# Substitutions in a minibinder against a SpoU-type methyltransferase

The target is a tRNA/rRNA methyltransferase SpoU type domain-containing protein from the Bacteroidota/Chlorobiota group.

Target sequence: MVESTNSYELFKDLKTSDIYRSLSRPIIIADDIRTPENLGSIIRLGANIGALKVIFISERGKDFKTFKIAKTASGADKKIPWLFVDDFISARKIIPPDYQLVSIETSSKSKNIFGTKMPEKVCFVIGNEVKGIRTEIINHSYEVLHIPIPGIISSLNVTHALSIALFEWFRQMK

Starting binder sequence: MEEEELIKLYKESMKKFKKGFKEFTVKLGGKTYRVTIVQYEEEIDSLFLRLVDVDEDEDDYINIYFVQDDGELSVFYKR

This is the structural model for those sequences.
Amino acid sequence: MVESTNSYELFKDLKTSDIYRSLSRPIIIADDIRTPENLGSIIRLGANIGALKVIFISERGKDFKTFKIAKTASGADKKIPWLFVDDFISARKIIPPDYQLVSIETSSKSKNIFGTKMPEKVCFVIGNEVKGIRTEIINHSYEVLHIPIPGIISSLNVTHALSIALFEWFRQMK
Amino acid sequence: MEEEELIKLYKESMKKFKKGFKEFTVKLGGKTYRVTIVQYEEEIDSLFLRLVDVDEDEDDYINIYFVQDDGELSVFYKR
Repeated sequence: MVESTNSYELFKDLKTSDIYRSLSRPIIIADDIRTPENLGSIIRLGANIGALKVIFISERGKDFKTFKIAKTASGADKKIPWLFVDDFISARKIIPPDYQLVSIETSSKSKNIFGTKMPEKVCFVIGNEVKGIRTEIINHSYEVLHIPIPGIISSLNVTHALSIALFEWFRQMK
Repeated sequence: MEEEELIKLYKESMKKFKKGFKEFTVKLGGKTYRVTIVQYEEEIDSLFLRLVDVDEDEDDYINIYFVQDDGELSVFYKR
């Protein structure tokens, strides 16, 4: 007989401290995210994967109300580091130097995420919901990866793309 | 927040962190804040704090991120 269970019981032996004893926690950079719902969801994904921190590049950071971000973060916003910085230069100052930038973006030079080996010390970059990742950041990326889309709608919501990238990384490093 | 208040906050927070505290209160500029030490990163010598004015809603917090680099203290304070 199959008994119902909850996430605590299923994952009680999957401890963040055990997983990241031999791995480095990913960092997430999100470039110019415009909706509070996406901001909160990105923080939540950071907490789900055990990210070191979430960095939002936005000159408009002060315009977002914290309680709106908190609505979709499900408490993650109080559990992991997240902050706004004004530009990419500022973001780089708070990334450890041996982390490699991996941009999730469709471009003429991007590689299929499912066929590309990712670095162990990774900083994932996702971009604006419409404009994508600015060229300055792409040009500093160790790798640019796309998620192959087989259906008739060829784009993913930025948070869905991030979730796929984070857990493909985890699959590779586990 | 004034520069001298930020320096006071950093010094007090590092002191509390080294003693093993995860939370404490501090007075800054006539307001009392509950400070949570969210994370310290040894590799880049950084300290991440969440501050809640005790008279405000817990969802109206302020994130402050300190990075110590070659004797220079950088502060990222945008919420």

Every structure and outcome here is a computed prediction, not a measurement.

## Glutamine 39 to phenylalanine

What happens when the binder's glutamine 39 becomes phenylalanine? The variant is predicted to bind far more weakly, so the starting design remains the incumbent, the best so far. Gln39 hydrogen-bonds to the backbone of target Leu52 and rests against target Pro81. Phenylalanine cannot make that bond, which may explain the loss, but the variant's placement is too uncertain to describe its contacts.

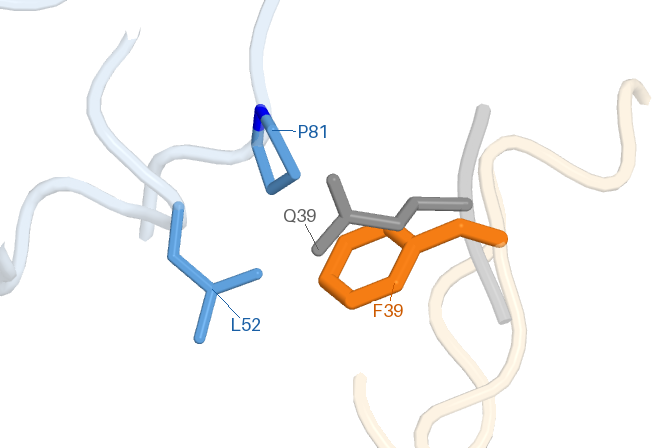
Glutamine 39 to phenylalanine, with the old side chain in gray, the new one in orange, and target Leu52 and Pro81 in blue. Only one of the repeated predictions is pictured each time, with dashes for its possible hydrogen bonds; the text counts only contacts that most of the models share.

## Valine 67 to methionine

Does changing valine 67 to methionine matter? Predicted binding is about the same, and valine stays. Val67 only grazes target Ile94, whereas the longer methionine packs against both Ile94 and Lys93. The added contact brings no evident benefit.

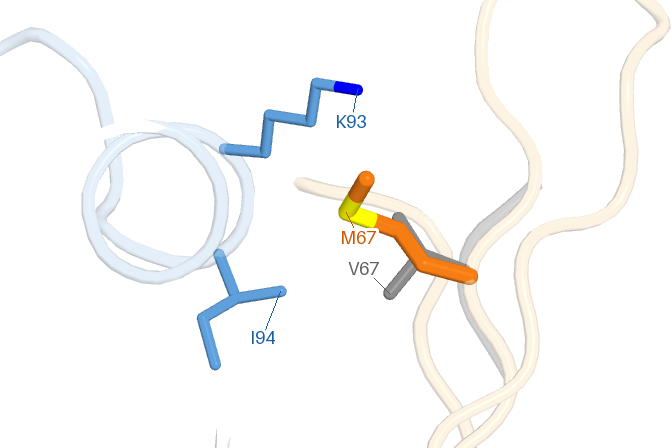
Valine 67 to methionine, beside target Lys93 and Ile94.

## Lysine 78 to asparagine

How does the binder fare with lysine 78 changed to asparagine? It outperforms the incumbent in silico and replaces it. The lysine brushes target Gly61, Lys62 and Phe84, and the asparagine touches target Thr66 and Trp82 just as lightly. Elsewhere, binder Asp59 gains a backbone hydrogen bond to target Thr66 but approaches the like-charged target Asp77. These mixed changes do not clearly explain the gain.

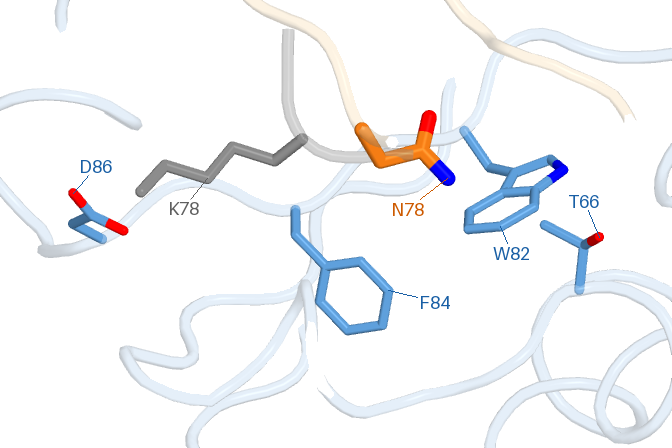
Lysine 78 to asparagine, with target Thr66, Trp82, Phe84 and Asp86.

## Isoleucine 44 to glutamine and asparagine 78 to tryptophan

What comes of pairing isoleucine 44 to glutamine with asparagine 78 to tryptophan? The modelled interface deteriorates sharply, and neither is kept. Ile44, in a binder loop, packs against target Ile94 and Pro96. Glutamine keeps the Pro96 contact and hydrogen-bonds to target Lys53 and the Ile94 backbone, while the tryptophan lies against target Trp82, Leu83 and Phe84.

However, binder Glu41 loses its salt bridge to target Lys53, and binder Phe48 leaves target Leu83. These losses may outweigh the gains, though neither substitution can be blamed alone.

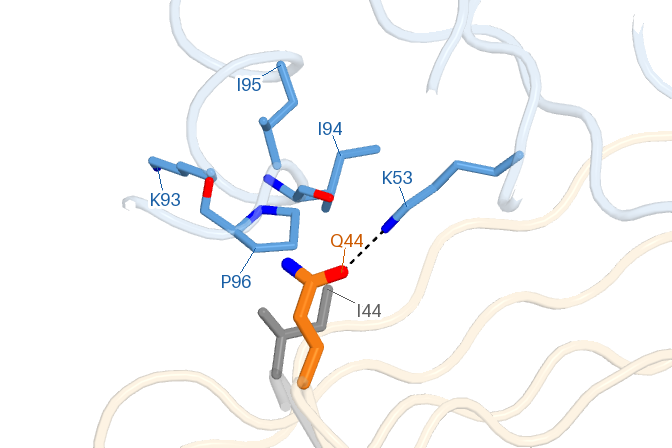
Isoleucine 44 to glutamine, near target Lys53, Ile94 and Pro96.

## Arginine 50 to glutamate and tyrosine 61 to isoleucine

What if arginine 50 becomes glutamate while tyrosine 61 becomes isoleucine? This variant is expected to be a much weaker binder, so the incumbent stands. Arg50 packs against target Lys78 and hydrogen-bonds to its backbone, whereas glutamate hardly reaches it. Tyr61 hydrogen-bonds to target Asp77 and also contacts target Thr66, Lys78 and Trp82, of which isoleucine retains only Thr66. Both positions lose contacts, so either or both could be responsible.

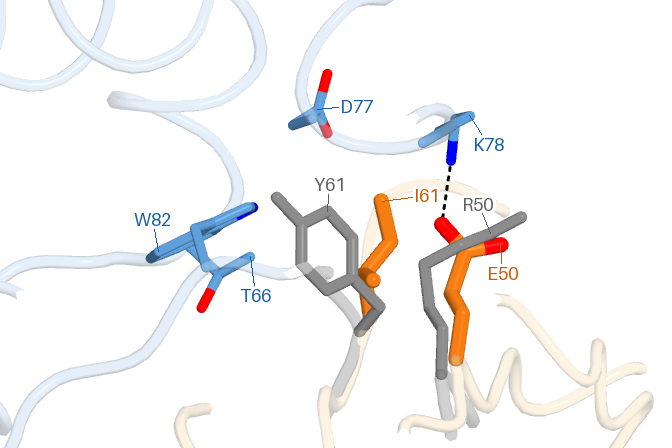
Arginine 50 to glutamate and tyrosine 61 to isoleucine, with target Thr66, Asp77, Lys78 and Trp82.

## Glutamine 39 to serine and phenylalanine 76 to leucine

How do glutamine 39 to serine and phenylalanine 76 to leucine work together? The pair underperforms in silico and is dropped. The short serine loses glutamine's bond to the target Leu52 backbone and only skims Pro81. Leucine preserves phenylalanine's contacts with target Leu83 and Ile94, but not Val85. The missing hydrogen bond is a plausible cause, though this variant does not isolate it.

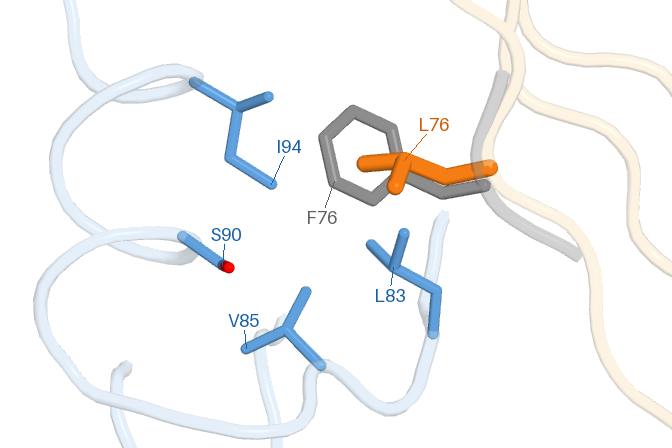
Phenylalanine 76 to leucine, among target Leu83, Val85, Ser90 and Ile94.

## Tyrosine 65 to leucine

What does changing tyrosine 65 to leucine do? It is predicted to strengthen binding, and the variant becomes the incumbent. Leucine gives up tyrosine's hydrogen bond to target Lys53 but still packs against target Leu83 and Ile94, while binder Phe76 gains contact with target Lys93. A compact aliphatic side chain may fit this hydrophobic patch well enough to make the bond dispensable.

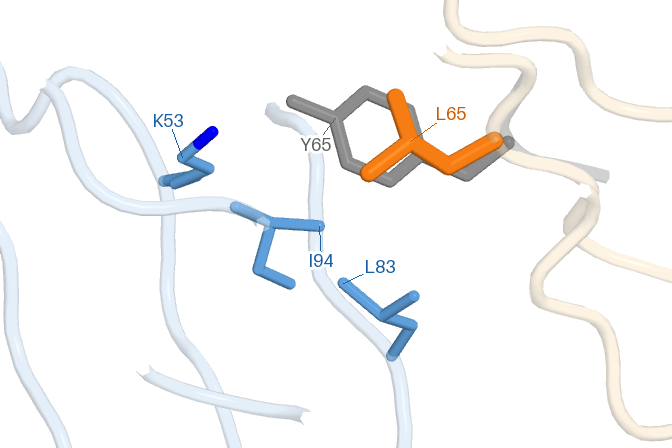
Tyrosine 65 to leucine, with target Lys53, Leu83 and Ile94.

## Valine 38 to methionine

What is the effect of valine 38 to methionine? The modelled interface holds roughly level, and valine is retained. Packing shifts from target Ile80 and Pro81 to Lys79 and Ile80, and binder Tyr61 gains a hydrogen bond to target Trp82. It appears to be an even trade.

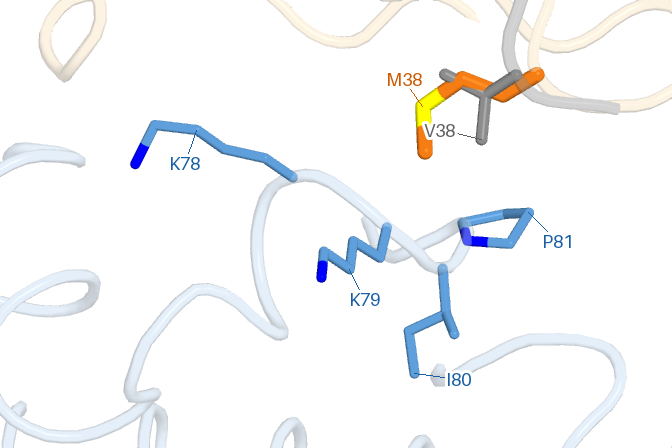
Valine 38 to methionine, alongside target Lys79, Ile80 and Pro81.

## Isoleucine 44 to tyrosine

Does isoleucine 44 to tyrosine suit the binder's loop? The variant underperforms the incumbent in silico and is set aside. Tyrosine stays against target Pro96 but exchanges target Ile94 for Tyr99. Binder Glu41 again loses its salt bridge, and binder Phe48 its contact with target Leu83, suggesting that the ring disturbs neighboring interactions.

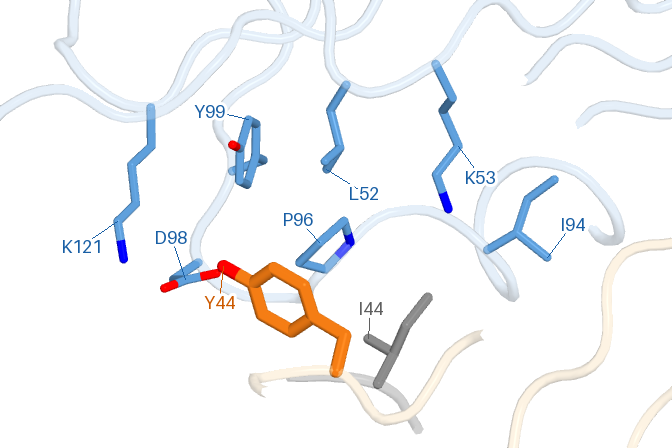
Isoleucine 44 to tyrosine, near target Lys53, Ile94, Pro96 and Tyr99.

## Asparagine 78 to valine

How does asparagine 78 to valine compare? A weaker binder is expected, so asparagine stays. In the current incumbent, Asn78 rests against target Phe84 and hydrogen-bonds to its backbone. Valine contacts target Trp82, Leu83 and Phe84, but its side chain cannot form that bond. This target strand seems to favor a polar partner here over wider hydrophobic contact.

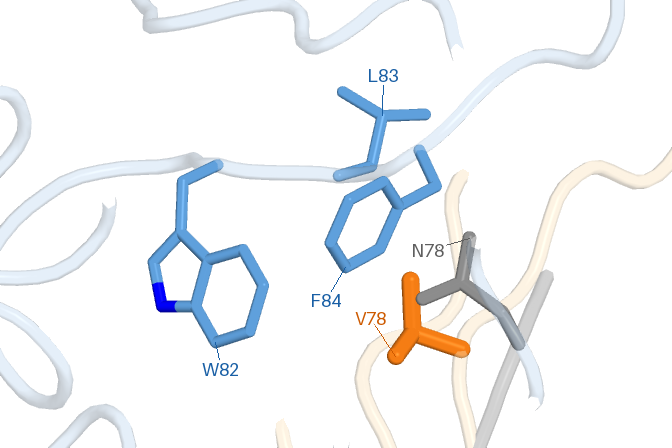
Asparagine 78 to valine, beside target Trp82, Leu83 and Phe84.

## Arginine 50 to aspartate

What follows from changing arginine 50 to aspartate? The modelled interface deteriorates, and the incumbent is unchanged. Arginine lies along target Lys78, whereas aspartate makes only glancing contact with it and target Asp77. Binder Tyr61 also loses its packing against Asp77. Shorter reach and a negative charge near that acidic residue may both contribute.

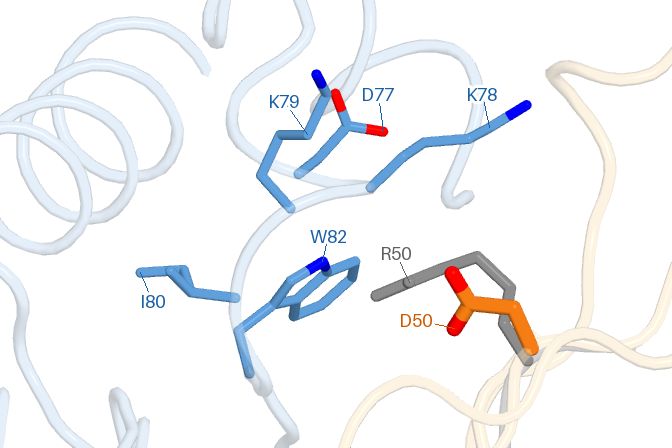
Arginine 50 to aspartate, with target Asp77, Lys78 and Ile80.

## Phenylalanine 76 to isoleucine

What if phenylalanine 76 becomes isoleucine? The modelled interface improves, giving a new incumbent. Phenylalanine now contacts target Lys93 and Ile94, while isoleucine contacts Leu83 and Ile94. Binder Asn78 also gains packing against target Leu83. The branched side chain, well suited to a strand, may sit more snugly on the patch it shares with binder Leu65. Leucine reaches the same residues in the earlier pair, but its own effect is unknown.

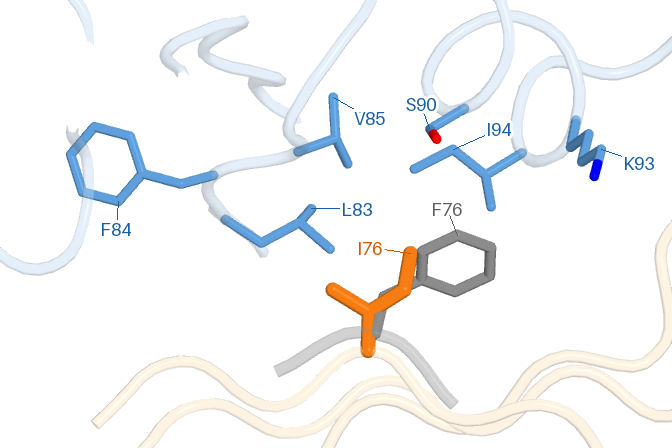
Phenylalanine 76 to isoleucine, near target Leu83, Lys93 and Ile94.

## Arginine 50 to asparagine

How does a neutral replacement, arginine 50 to asparagine, fare? It is predicted to weaken binding greatly, and arginine remains. In this incumbent, Arg50 hydrogen-bonds to the backbones of target Asp77, Lys78 and Ile80, around the end of a helix. Asparagine makes no lasting target contact. Since neutral and acidic replacements both fall short, arginine's length and hydrogen-bond donors probably matter.

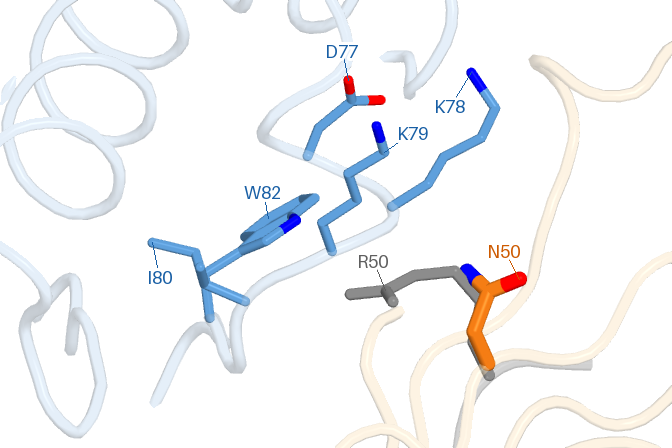
Arginine 50 to asparagine, facing target Asp77, Lys78 and Ile80.

## Isoleucine 44 to tryptophan

What does isoleucine 44 to tryptophan bring? This variant is expected to bind more weakly and is not kept. Tryptophan retains target Pro96 but loses Ile94, and binder Glu43 parts from Pro96. The salt bridge from binder Glu41 to target Lys53 disappears, as in the other variants replacing Ile44, so isoleucine may help hold this region in place.

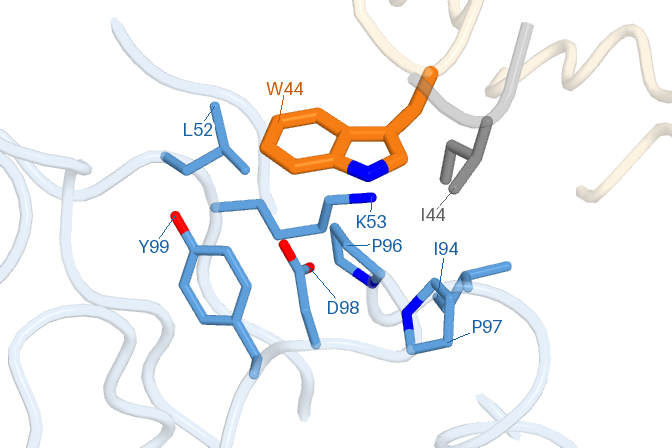
Isoleucine 44 to tryptophan, near target Lys53, Ile94 and Pro96.

## Leucine 28 to isoleucine and arginine 79 to alanine

Do leucine 28 to isoleucine and arginine 79 to alanine make a difference? Together they outperform the incumbent in silico, and both are carried forward. Position 28 lies in the binder's first strand and position 79 at its C-terminus. Neither makes persistent target contact before or after, so contacts do not explain the gain, and neither substitution can take sole credit.

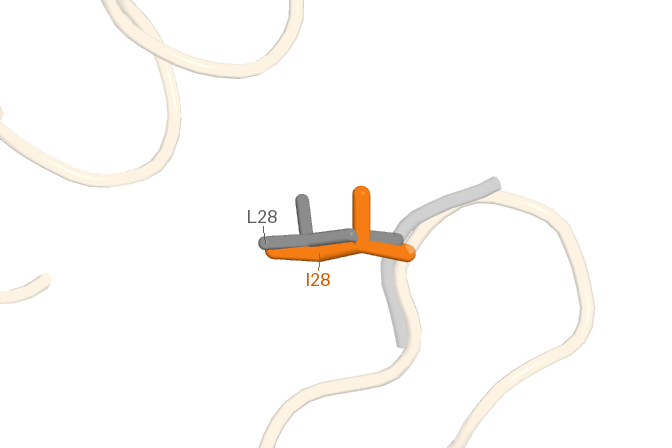
Leucine 28 to isoleucine, with no target residue close enough to show.

## What this target wants from a binder

The best design has this sequence: MEEEELIKLYKESMKKFKKGFKEFTVKIGGKTYRVTIVQYEEEIDSLFLRLVDVDEDEDDYINILFVQDDGELSVIYNA

It carries leucine 28 to isoleucine, tyrosine 65 to leucine, phenylalanine 76 to isoleucine, lysine 78 to asparagine and arginine 79 to alanine. It far outperforms the starting design in silico, with a confidently predicted interface.

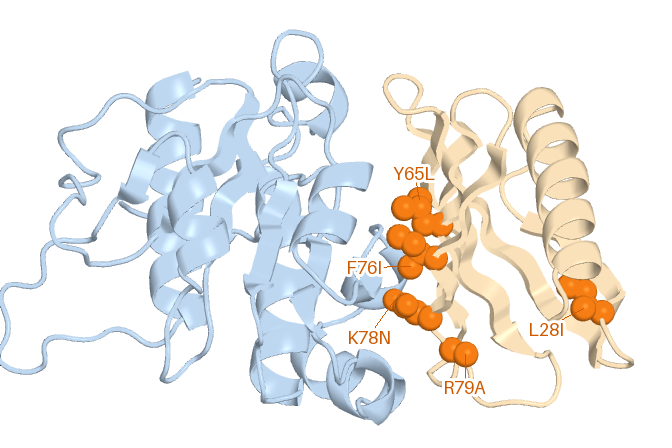
The final complex, with the target in pale blue, the binder in pale orange, and side chains that differ from the start as orange spheres.

The predictions favor polar side chains that reach the target's backbone: binder Gln39 to target Leu52, Arg50 to target Asp77, Lys78 and Ile80, and Asn78 to target Phe84. Binder Asn63 bonds similarly to target Trp82, though it is never varied.

On hydrophobic surfaces, they favor medium-sized aliphatic residues: binder Leu65 and Ile76 against target Leu83 and Ile94, and binder Ile44 against target Ile94 and Pro96. The binder's aromatic Phe48 and Tyr61 meet target Trp82, while its Glu41 and Asp59 form salt bridges with target Lys53 and Lys78, respectively, although none of these four is tested alone.

The predictions argue against aromatic rings at binder positions 39 and 44, short side chains at 50, and valine at 78, while methionine at 38 or 67 adds little. Above all, they favor improving hydrophobic fit while preserving the hydrogen bonds to the target's backbone.